Researcher: The target is a bacterial OmpA-like domain-containing protein: MGGSSAPMGTMAAAHPTGPTGIRMASKPPTANLNVVFRSGSADLTPQAITVLNHLGEALTSNQLSSYHFKIVGHTDTTGNAATNLTLSEQRAEAVKNYLATKFNVPAAKLQATGAGESDLLVPTPPNTPELRNRRVEIVNLGQ

The starting binder is a nanobody, numbered sequentially along its chain like the target: QVQLVESGGGLVQPGRSLRLSCAASGYTISNKVMAWYRQAPGKQRELVASILSDGDALYADSVKGRFTISRDNGKNTVYLQMNSLKPEDTAVYYCNVLLALYWGQGTQVTVSS

The predicted pose of the binder on its target:
Amino acid sequence: MGGSSAPMGTMAAAHPTGPTGIRMASKPPTANLNVVFRSGSADLTPQAITVLNHLGEALTSNQLSSYHFKIVGHTDTTGNAATNLTLSEQRAEAVKNYLATKFNVPAAKLQATGAGESDLLVPTPPNTPELRNRRVEIVNLGQ
Amino acid sequence: QVQLVESGGGLVQPGRSLRLSCAASGYTISNKVMAWYRQAPGKQRELVASILSDGDALYADSVKGRFTISRDNGKNTVYLQMNSLKPEDTAVYYCNVLLALYWGQGTQVTVSS
Repeated sequence: MGGSSAPMGTMAAAHPTGPTGIRMASKPPTANLNVVFRSGSADLTPQAITVLNHLGEALTSNQLSSYHFKIVGHTDTTGNAATNLTLSEQRAEAVKNYLATKFNVPAAKLQATGAGESDLLVPTPPNTPELRNRRVEIVNLGQ
Repeated sequence: QVQLVESGGGLVQPGRSLRLSCAASGYTISNKVMAWYRQAPGKQRELVASILSDGDALYADSVKGRFTISRDNGKNTVYLQMNSLKPEDTAVYYCNVLLALYWGQGTQVTVSS
């Protein structure tokens, strides 16, 4: 499992090495910081705020200033798919708004989307509460 | 050219300690959010710890209480003190600016009896 379809709270696996020892990525590795939510909620918890403060400080650094980031909201499998799509979009927007407001990250650098229950971090049967799936992931898209 | 070089890994028995170092050249780390990641065989790379410019640190749940991230801005170096090592800590450990795309070779940590 790598690439864009199911990033986790870790970087996507890929470790190619070039002749000089400098790692050459044929596809940008996803840089994932999962922001975890309570069931049915898009409210930012104190734990989520701690993660977002590290993210916000990093996103305003000169080293990352040329990059764009995708914010993808997710739900677990409880409830119905249409409601979960809306909730996942709300989660992504909550994170985007926090970064834009608290850290002045330009909105043009942040793309917020929702995946609903369609891209689980932890596979579960339908209607299964799972904290690790109630998340927002943040993906470095490169320039 | 900017480089981050990880060192300090090795083979250790469970319960032992290691201290990883990450020396930066070509830029100054004092105003950056620095992080340690790890990647075990067959798994995705995961955040282990990160440290704000003011020293505030964030840890993955799996390492809280056992690992400590720190920085020495005078040496332009970030550290990861790893205590009470477990076999599940076996991985290649990488240092970088948080959310960076390009990575060095890392340093192998193997915890095995």

How does it sit?

Modeller: All structures and outcomes here are computed, and none is confirmed by measurement. The binder lies against a target helix. In CDR1, V33 rests on the helix's E57 and A58. In CDR2, S50 hydrogen-bonds to H54 and S53 to E57, with L52 and L58 packed alongside. CDR3 reaches from the helix to the target's strands, where the binder's L99 and L101 meet N140. Each variant is compared with the incumbent, the best design so far.

Researcher: Take V33L, lengthening the valine that lies on target E57 and A58. Would the complex be more or less stable?

Modeller: Less stable, by prediction. The leucine contacts H54 and E57 and adds a backbone hydrogen bond to E57, but leaves A58. Despite gains elsewhere, the longer side chain seems to fit the helix less well. The starting design stays.

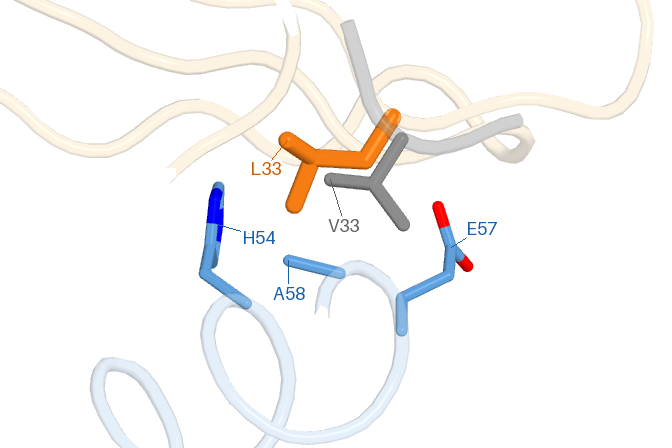
Binder mutation V33L beside target H54, E57 and A58, with the old side chain gray, the new one orange and target residues blue. Here and below, any dashes link polar atoms that lie close in one sampled model; the discussion ignores those that don't recur across predictions.

Researcher: In CDR2, S50 hydrogen-bonds to target H54, L52 covers H54 and E57, and A57 grazes H54. Would S50N, L52Y and A57S make the binder better?

Modeller: Probably not; it looks worse. N50 and S57 hold no lasting contact, and Y52 keeps only H54. The binder repositions, forming new hydrogen bonds elsewhere but taking its L58 off the helix. Disrupted packing around H54 is a plausible cause, though no single mutation can be blamed.

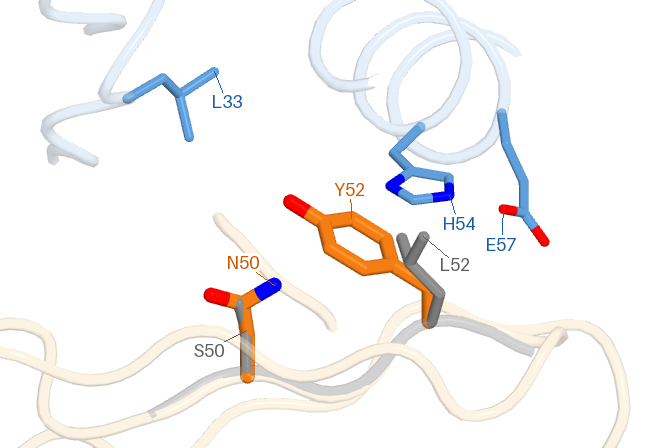
L52Y and S50N near target L33, H54 and E57, with the old binder laid onto the new pose.

Researcher: Following S50R alone, replacing the serine bonded to target H54, how does binding compare with the incumbent?

Modeller: It is predicted to bind far worse, with no reliable placement on the target. Serine probably fills a tight space beside the histidine, where a long, charged arginine would struggle to fit.

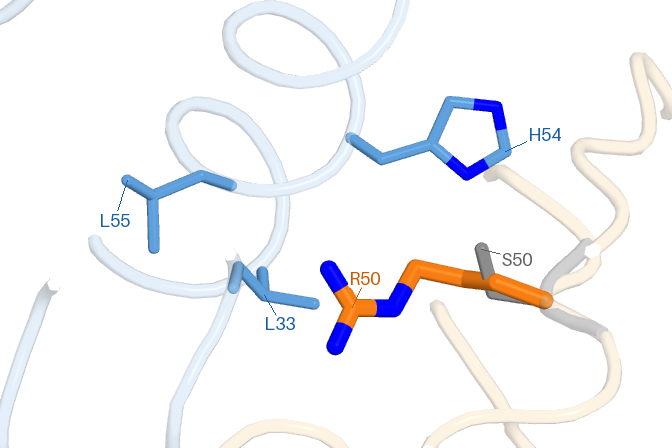
S50R near target L33, H54 and L55, with the variant laid onto the earlier design's pose.

Researcher: The binder's K32 brushes target Q63, V33 lies on E57 and A58, and L58 on V51 and H54. With K32S, V33I and L58I, is the complex more or less stable?

Modeller: Less stable in the prediction. S32 and I33 keep the same partners, but I58 loses V51. The binder moves, and S53 gives up both its hydrogen bonds to E57, which may account for the decline.

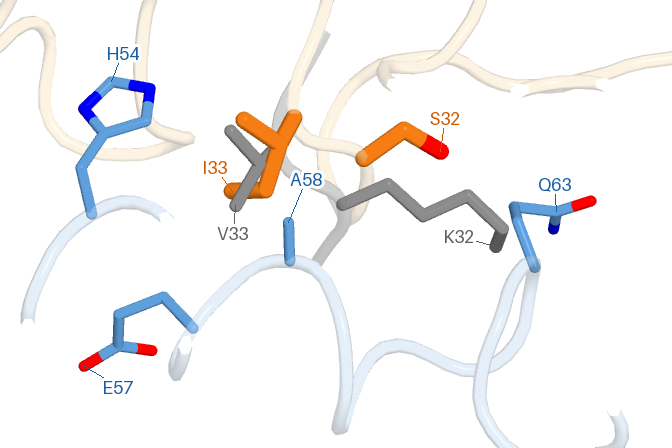
V33I and K32S with target H54, E57, A58 and Q63.

Researcher: L99 in CDR3 nestles against target A31, L59 and F69, with its backbone bonded to N140. Would L99S be an improvement?

Modeller: Probably not; it looks far worse, and no convincing complex emerges. Serine could still make the backbone bond, so the likely loss is the leucine side chain filling a hydrophobic pocket between helix and strands.

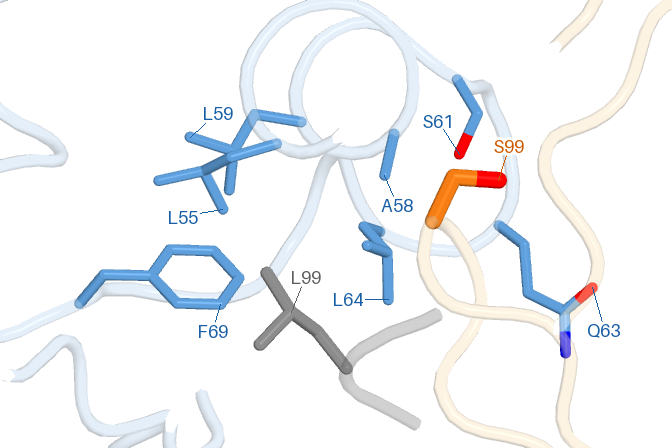
L99S near target L55, A58, L59, L64 and F69, with the variant laid onto the earlier design's pose.

Researcher: How does binding compare after V33I, L98I and L101I? V33 touches target E57 and A58, while in CDR3 L98 touches H54 and A58, and L101 touches N140.

Modeller: It is expected to be far worse, and the binding position is uncertain. Isoleucine branches right next to the backbone, so even swaps that preserve hydrophobicity may spoil a close fit. The three effects cannot be separated here.

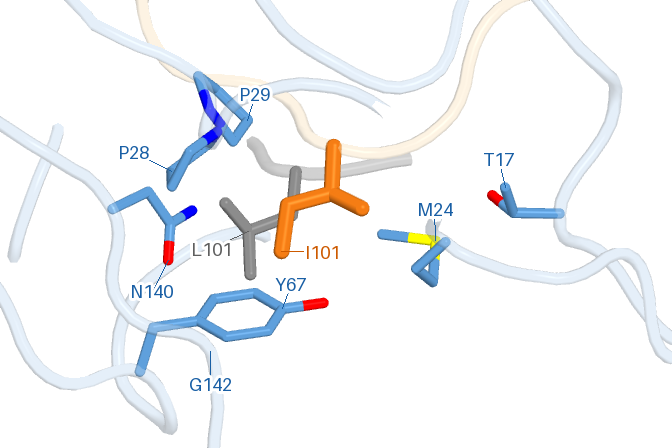
L101I with target M24, P28, P29, Y67 and N140.

Researcher: V97, at the base of CDR3, leans on target Q63. Would V97N make the complex more or less stable?

Modeller: About equally stable, as modelled. The binder adjusts its position and the asparagine only skims Q63. The valine contact seems to matter little in this design, which remains the incumbent.

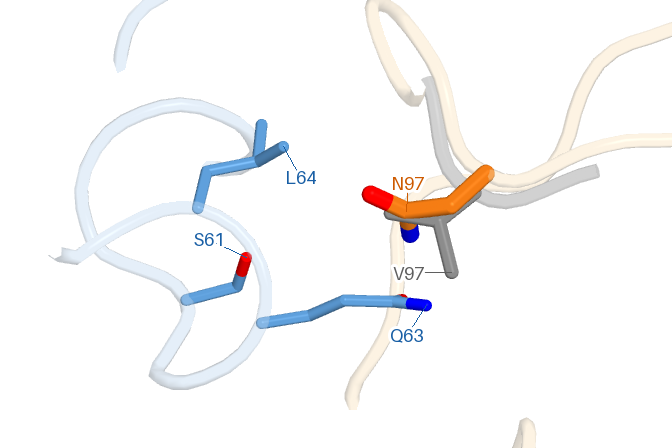
V97N with target S61, Q63 and L64.

Researcher: Would L98Y help, putting an aromatic ring where the binder's leucine meets target H54 and A58?

Modeller: Probably not; it looks far worse, with no dependable binding arrangement. The leucine lies close against the helix, and a rigid ring tipped with a hydroxyl probably cannot take over that fit.

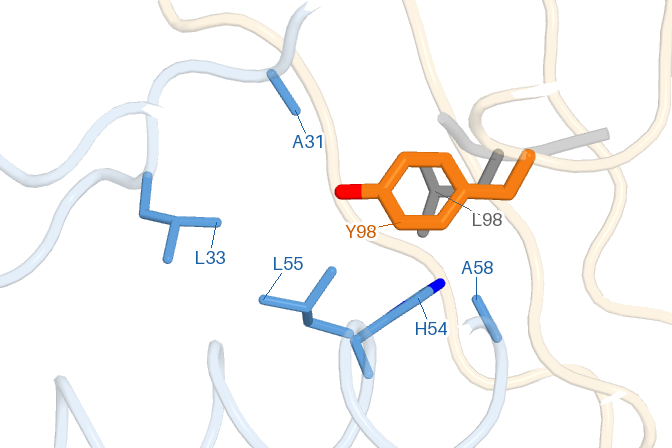
L98Y with target A31, L33, H54, L55 and A58.

Researcher: Consider V33F, L58G and L98I. The old binder residues all touch the helix: V33 at E57 and A58, L58 at V51 and H54, and L98 at H54 and A58. How does binding compare?

Modeller: The prediction is far worse, without a trustworthy docked structure. The variant adds bulk, removes a side chain and moves a branch point along one surface, and any of these could be responsible.

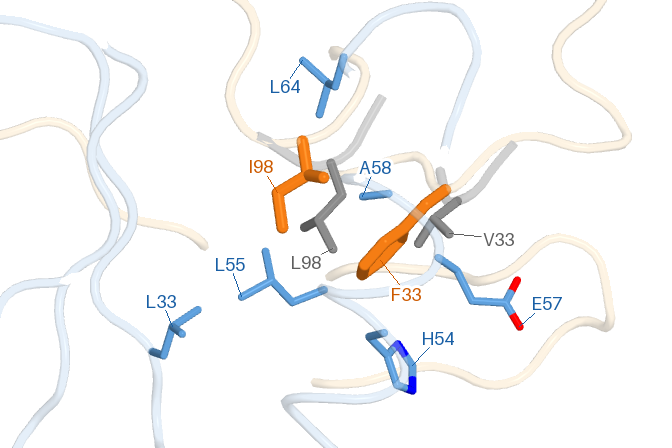
L98I and V33F with target L33, H54, L55, E57 and A58.

Researcher: S50P removes the binder hydroxyl that bonds to target H54. More or less stable?

Modeller: Far less stable, as computed. Proline touches H54 but offers no hydrogen bond. The binder shifts, S53 loses its backbone bond to E57, and L99 comes off F69. Both the missing hydroxyl and proline's constrained backbone may contribute.

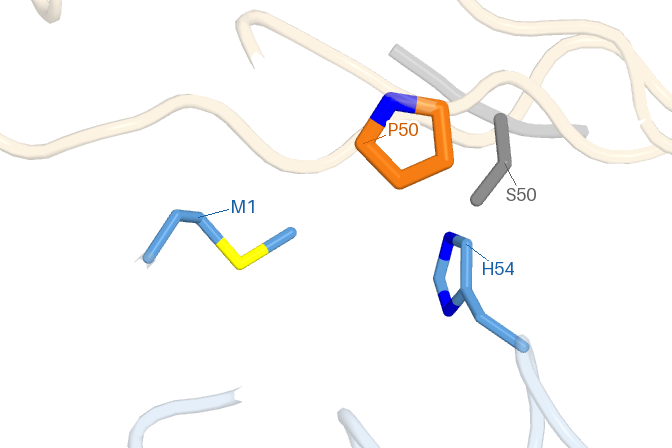
S50P with target M1 and H54.

Researcher: Would S50Q, V97L and L98Y make the binder better? They replace its hydrogen bond to target H54, its contact with Q63, and the leucine against H54 and A58.

Modeller: Probably not; it looks far worse, and its placement is unresolved. L98Y alone did as badly, so it may be enough to explain this, leaving little to learn about the other two.

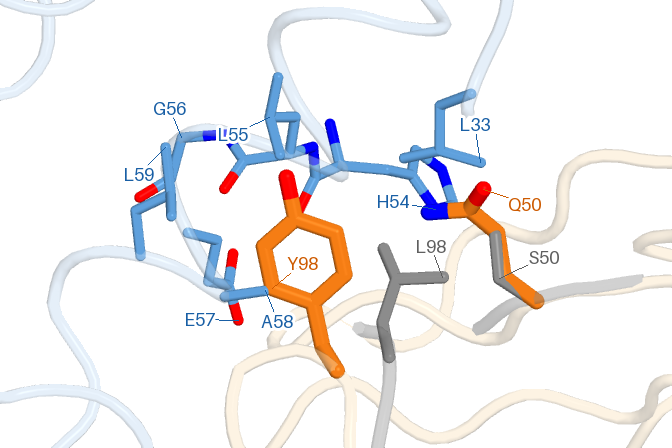
L98Y and S50Q near target L33, H54, L55 and A58, with the variant laid onto the earlier design's pose.

Researcher: How does V33I compare by itself, adding one carbon to the valine on target E57 and A58?

Modeller: It is predicted to bind worse. Isoleucine keeps both partners, yet the binder is displaced and S53 loses its hydrogen bonds to E57. The same loss appeared with K32S and L58I alongside, suggesting that the extra bulk at binder position 33 caused it there too.

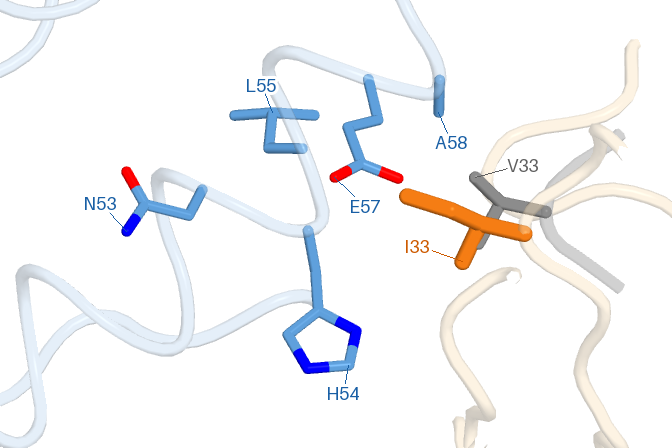
V33I with target H54, E57 and A58.

Researcher: The binder's I51 grazes target H54, L52 covers H54 and E57, and L99 sits among A31, L59 and F69. With I51Q, L52I and L99R, is the complex more or less stable?

Modeller: Far less stable by prediction, with no credible bound structure. I suspect L99R, which would put a charge in the hydrophobic pocket where serine also fared badly, but this variant doesn't isolate it.

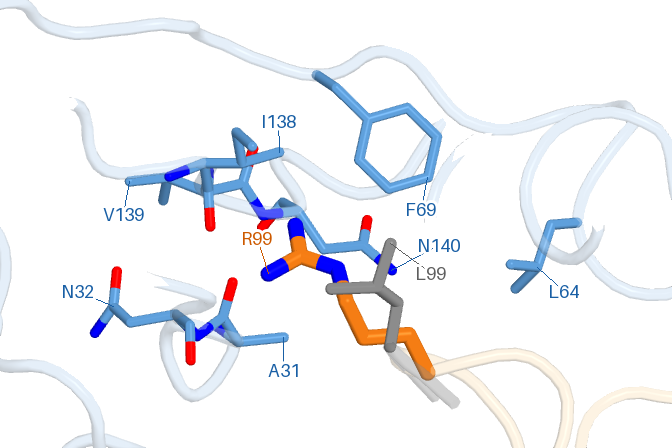
L99R near target A31, L64, F69, I138 and N140, with the variant laid onto the earlier design's pose.

Researcher: Would L52I, A57S and L101W make the binder better? L52 lies on target H54 and E57, A57 brushes H54, and L101 contacts N140.

Modeller: Probably, yes, and this variant becomes the incumbent with all three mutations. The binder resettles, with I52 and S57 keeping the old partners. W101 spreads across the target loop at M24, A25, K27, P28 and P29, and reaches Y67, N140 and G142. It hydrogen-bonds to N140 and pairs backbones with A25. A broad indole suits proline and tyrosine surfaces, so the tryptophan is the likeliest source of the gain, although it isn't tested alone.

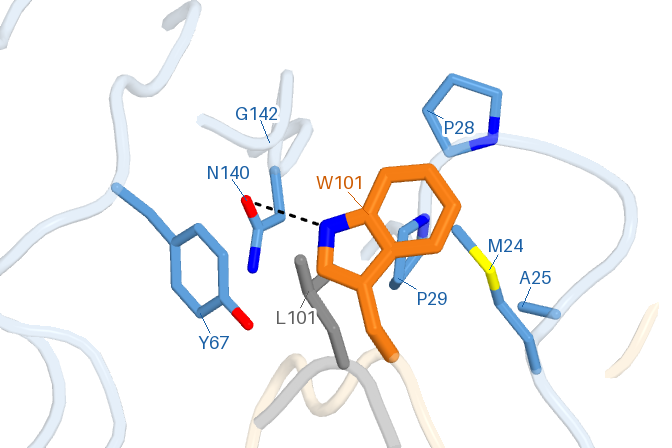
L101W with target M24, A25, P28, P29, Y67, N140 and G142.

Researcher: On that design, how does binding compare after S50K, I51L and L58T? S50 bonds to target H54, I51 skims it, and L58 covers V51 and H54.

Modeller: It is expected to bind far worse, and no clear binding mode appears. Lysine may crowd the serine's site as arginine seemed to, while threonine offers less hydrophobic surface than leucine. Their shares are unknown.

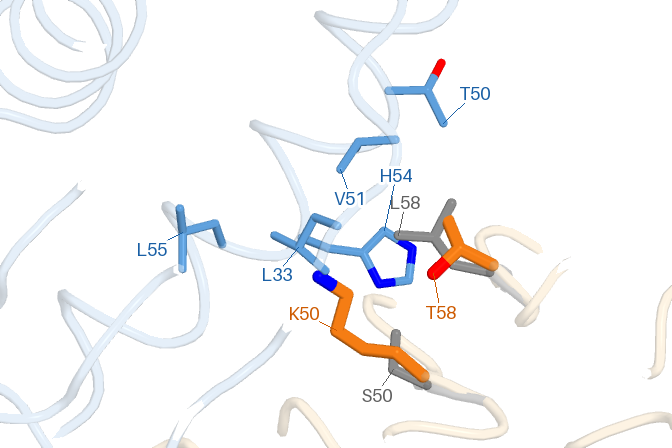
L58T and S50K near target T50, V51, H54 and L55, with the variant laid onto the earlier design's pose.

Researcher: In the incumbent's CDR2, D56 makes a backbone hydrogen bond to target H54. Would D56Y leave the complex more or less stable?

Modeller: More stable in the prediction, so Y56 is carried forward. The H54 bond goes, but the ring settles on T50, further along the helix, and the binder's framework Y37 gains a hydrogen bond to the backbone of target T30. Tyrosine probably covers threonine's methyl group in a way the short, charged aspartate cannot.

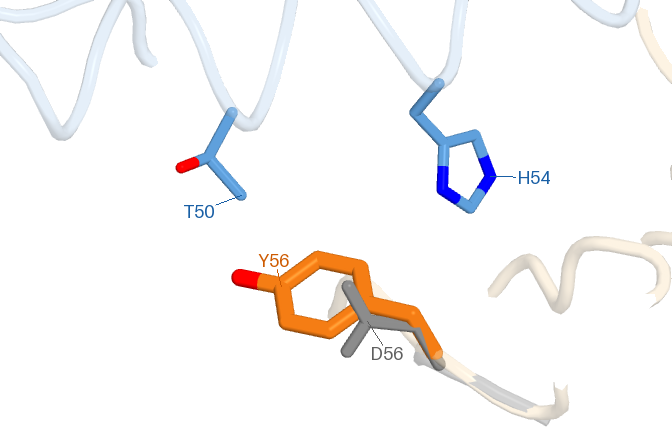
D56Y with target T50 and H54.

Researcher: Would V33Y, S53G and Y56N improve on that? V33 rests on target E57 and A58, S53 hydrogen-bonds to E57, and Y56 lies on T50.

Modeller: Probably not; it looks far worse. Y33 turns to target L33 and H54, G53 loses the E57 bonds, and N56 finds no stable partner. The binder's I52 also leaves E57, and Y37 loses its bond to T30. Letting go of E57 probably matters, but the mutations cannot be judged separately.

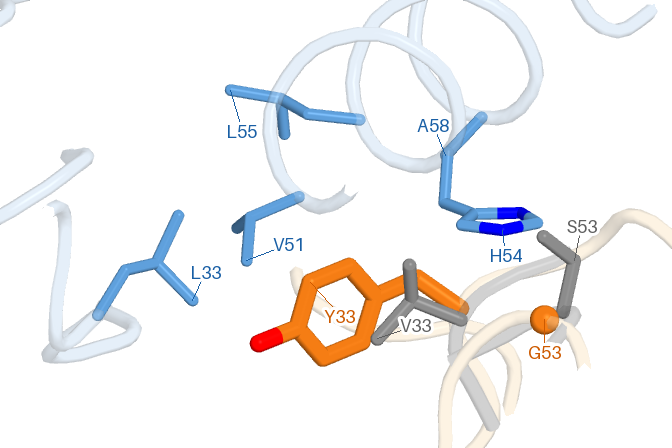
V33Y and S53G near target L33, V51, H54 and A58, with the old binder laid onto the new pose.

Researcher: How does V97N compare in the present incumbent, where the valine still touches target Q63?

Modeller: Here it is predicted to bind worse. The asparagine only brushes A58, S61, Q63 and L64. The binder's Y56 gains contact with H54, but K32 leaves Q63, Y37 loses its T30 bond, and S50 lies less snugly on H54. A mutation that was neutral earlier seems to unsettle this arrangement, so V97 stays.

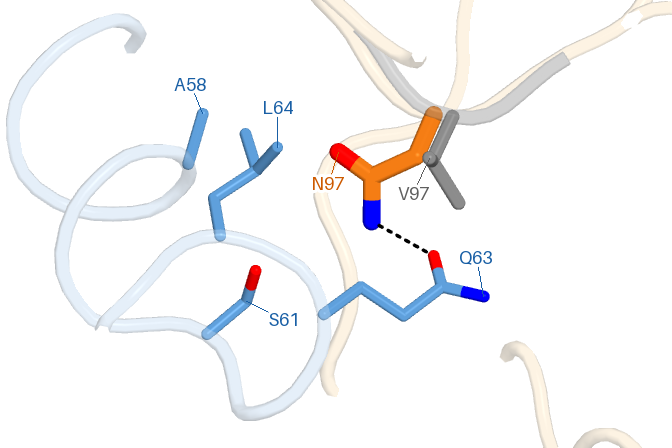
V97N with target A58, S61, Q63 and L64.

Researcher: Which design is best overall?

Modeller: The one carrying L52I, D56Y, A57S and L101W. It is predicted to bind far better than the start, with a confidently modelled interface.

Its sequence is: QVQLVESGGGLVQPGRSLRLSCAASGYTISNKVMAWYRQAPGKQRELVASIISDGYSLYADSVKGRFTISRDNGKNTVYLQMNSLKPEDTAVYYCNVLLAWYWGQGTQVTVSS

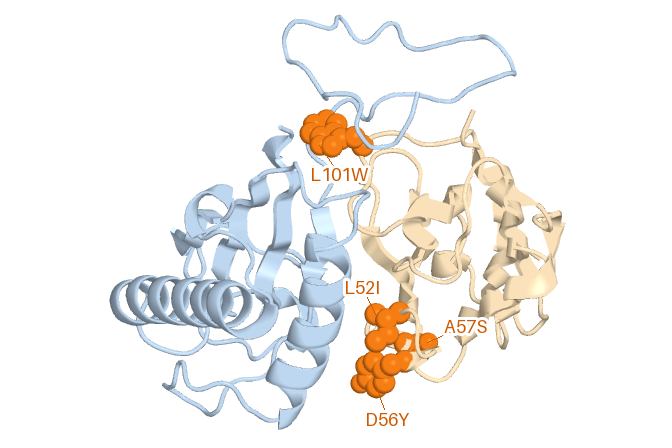
The whole final complex, with the target pale blue, the binder pale orange and side chains that differ from the start as orange spheres.

Researcher: What does this target want from a binder?

Modeller: Along the target helix, the predictions favor a close fit: valine at binder position 33, serines at 50 and 53 to hydrogen-bond with H54 and E57, and aliphatic side chains at 52, 58 and 98. They favor leucine at 99 for the hydrophobic pocket by target A31 and F69, and valine at 97 against Q63. Large aromatics suit the margins, with tyrosine at 56 on target T50 and, probably, tryptophan at 101 against the loop around P28 and P29.

They argue against enlarging binder position 33, replacing S50 with arginine or proline, putting tyrosine at 98 or a polar residue at 99, and shifting the binder so that it loses its hydrogen bonds to target E57.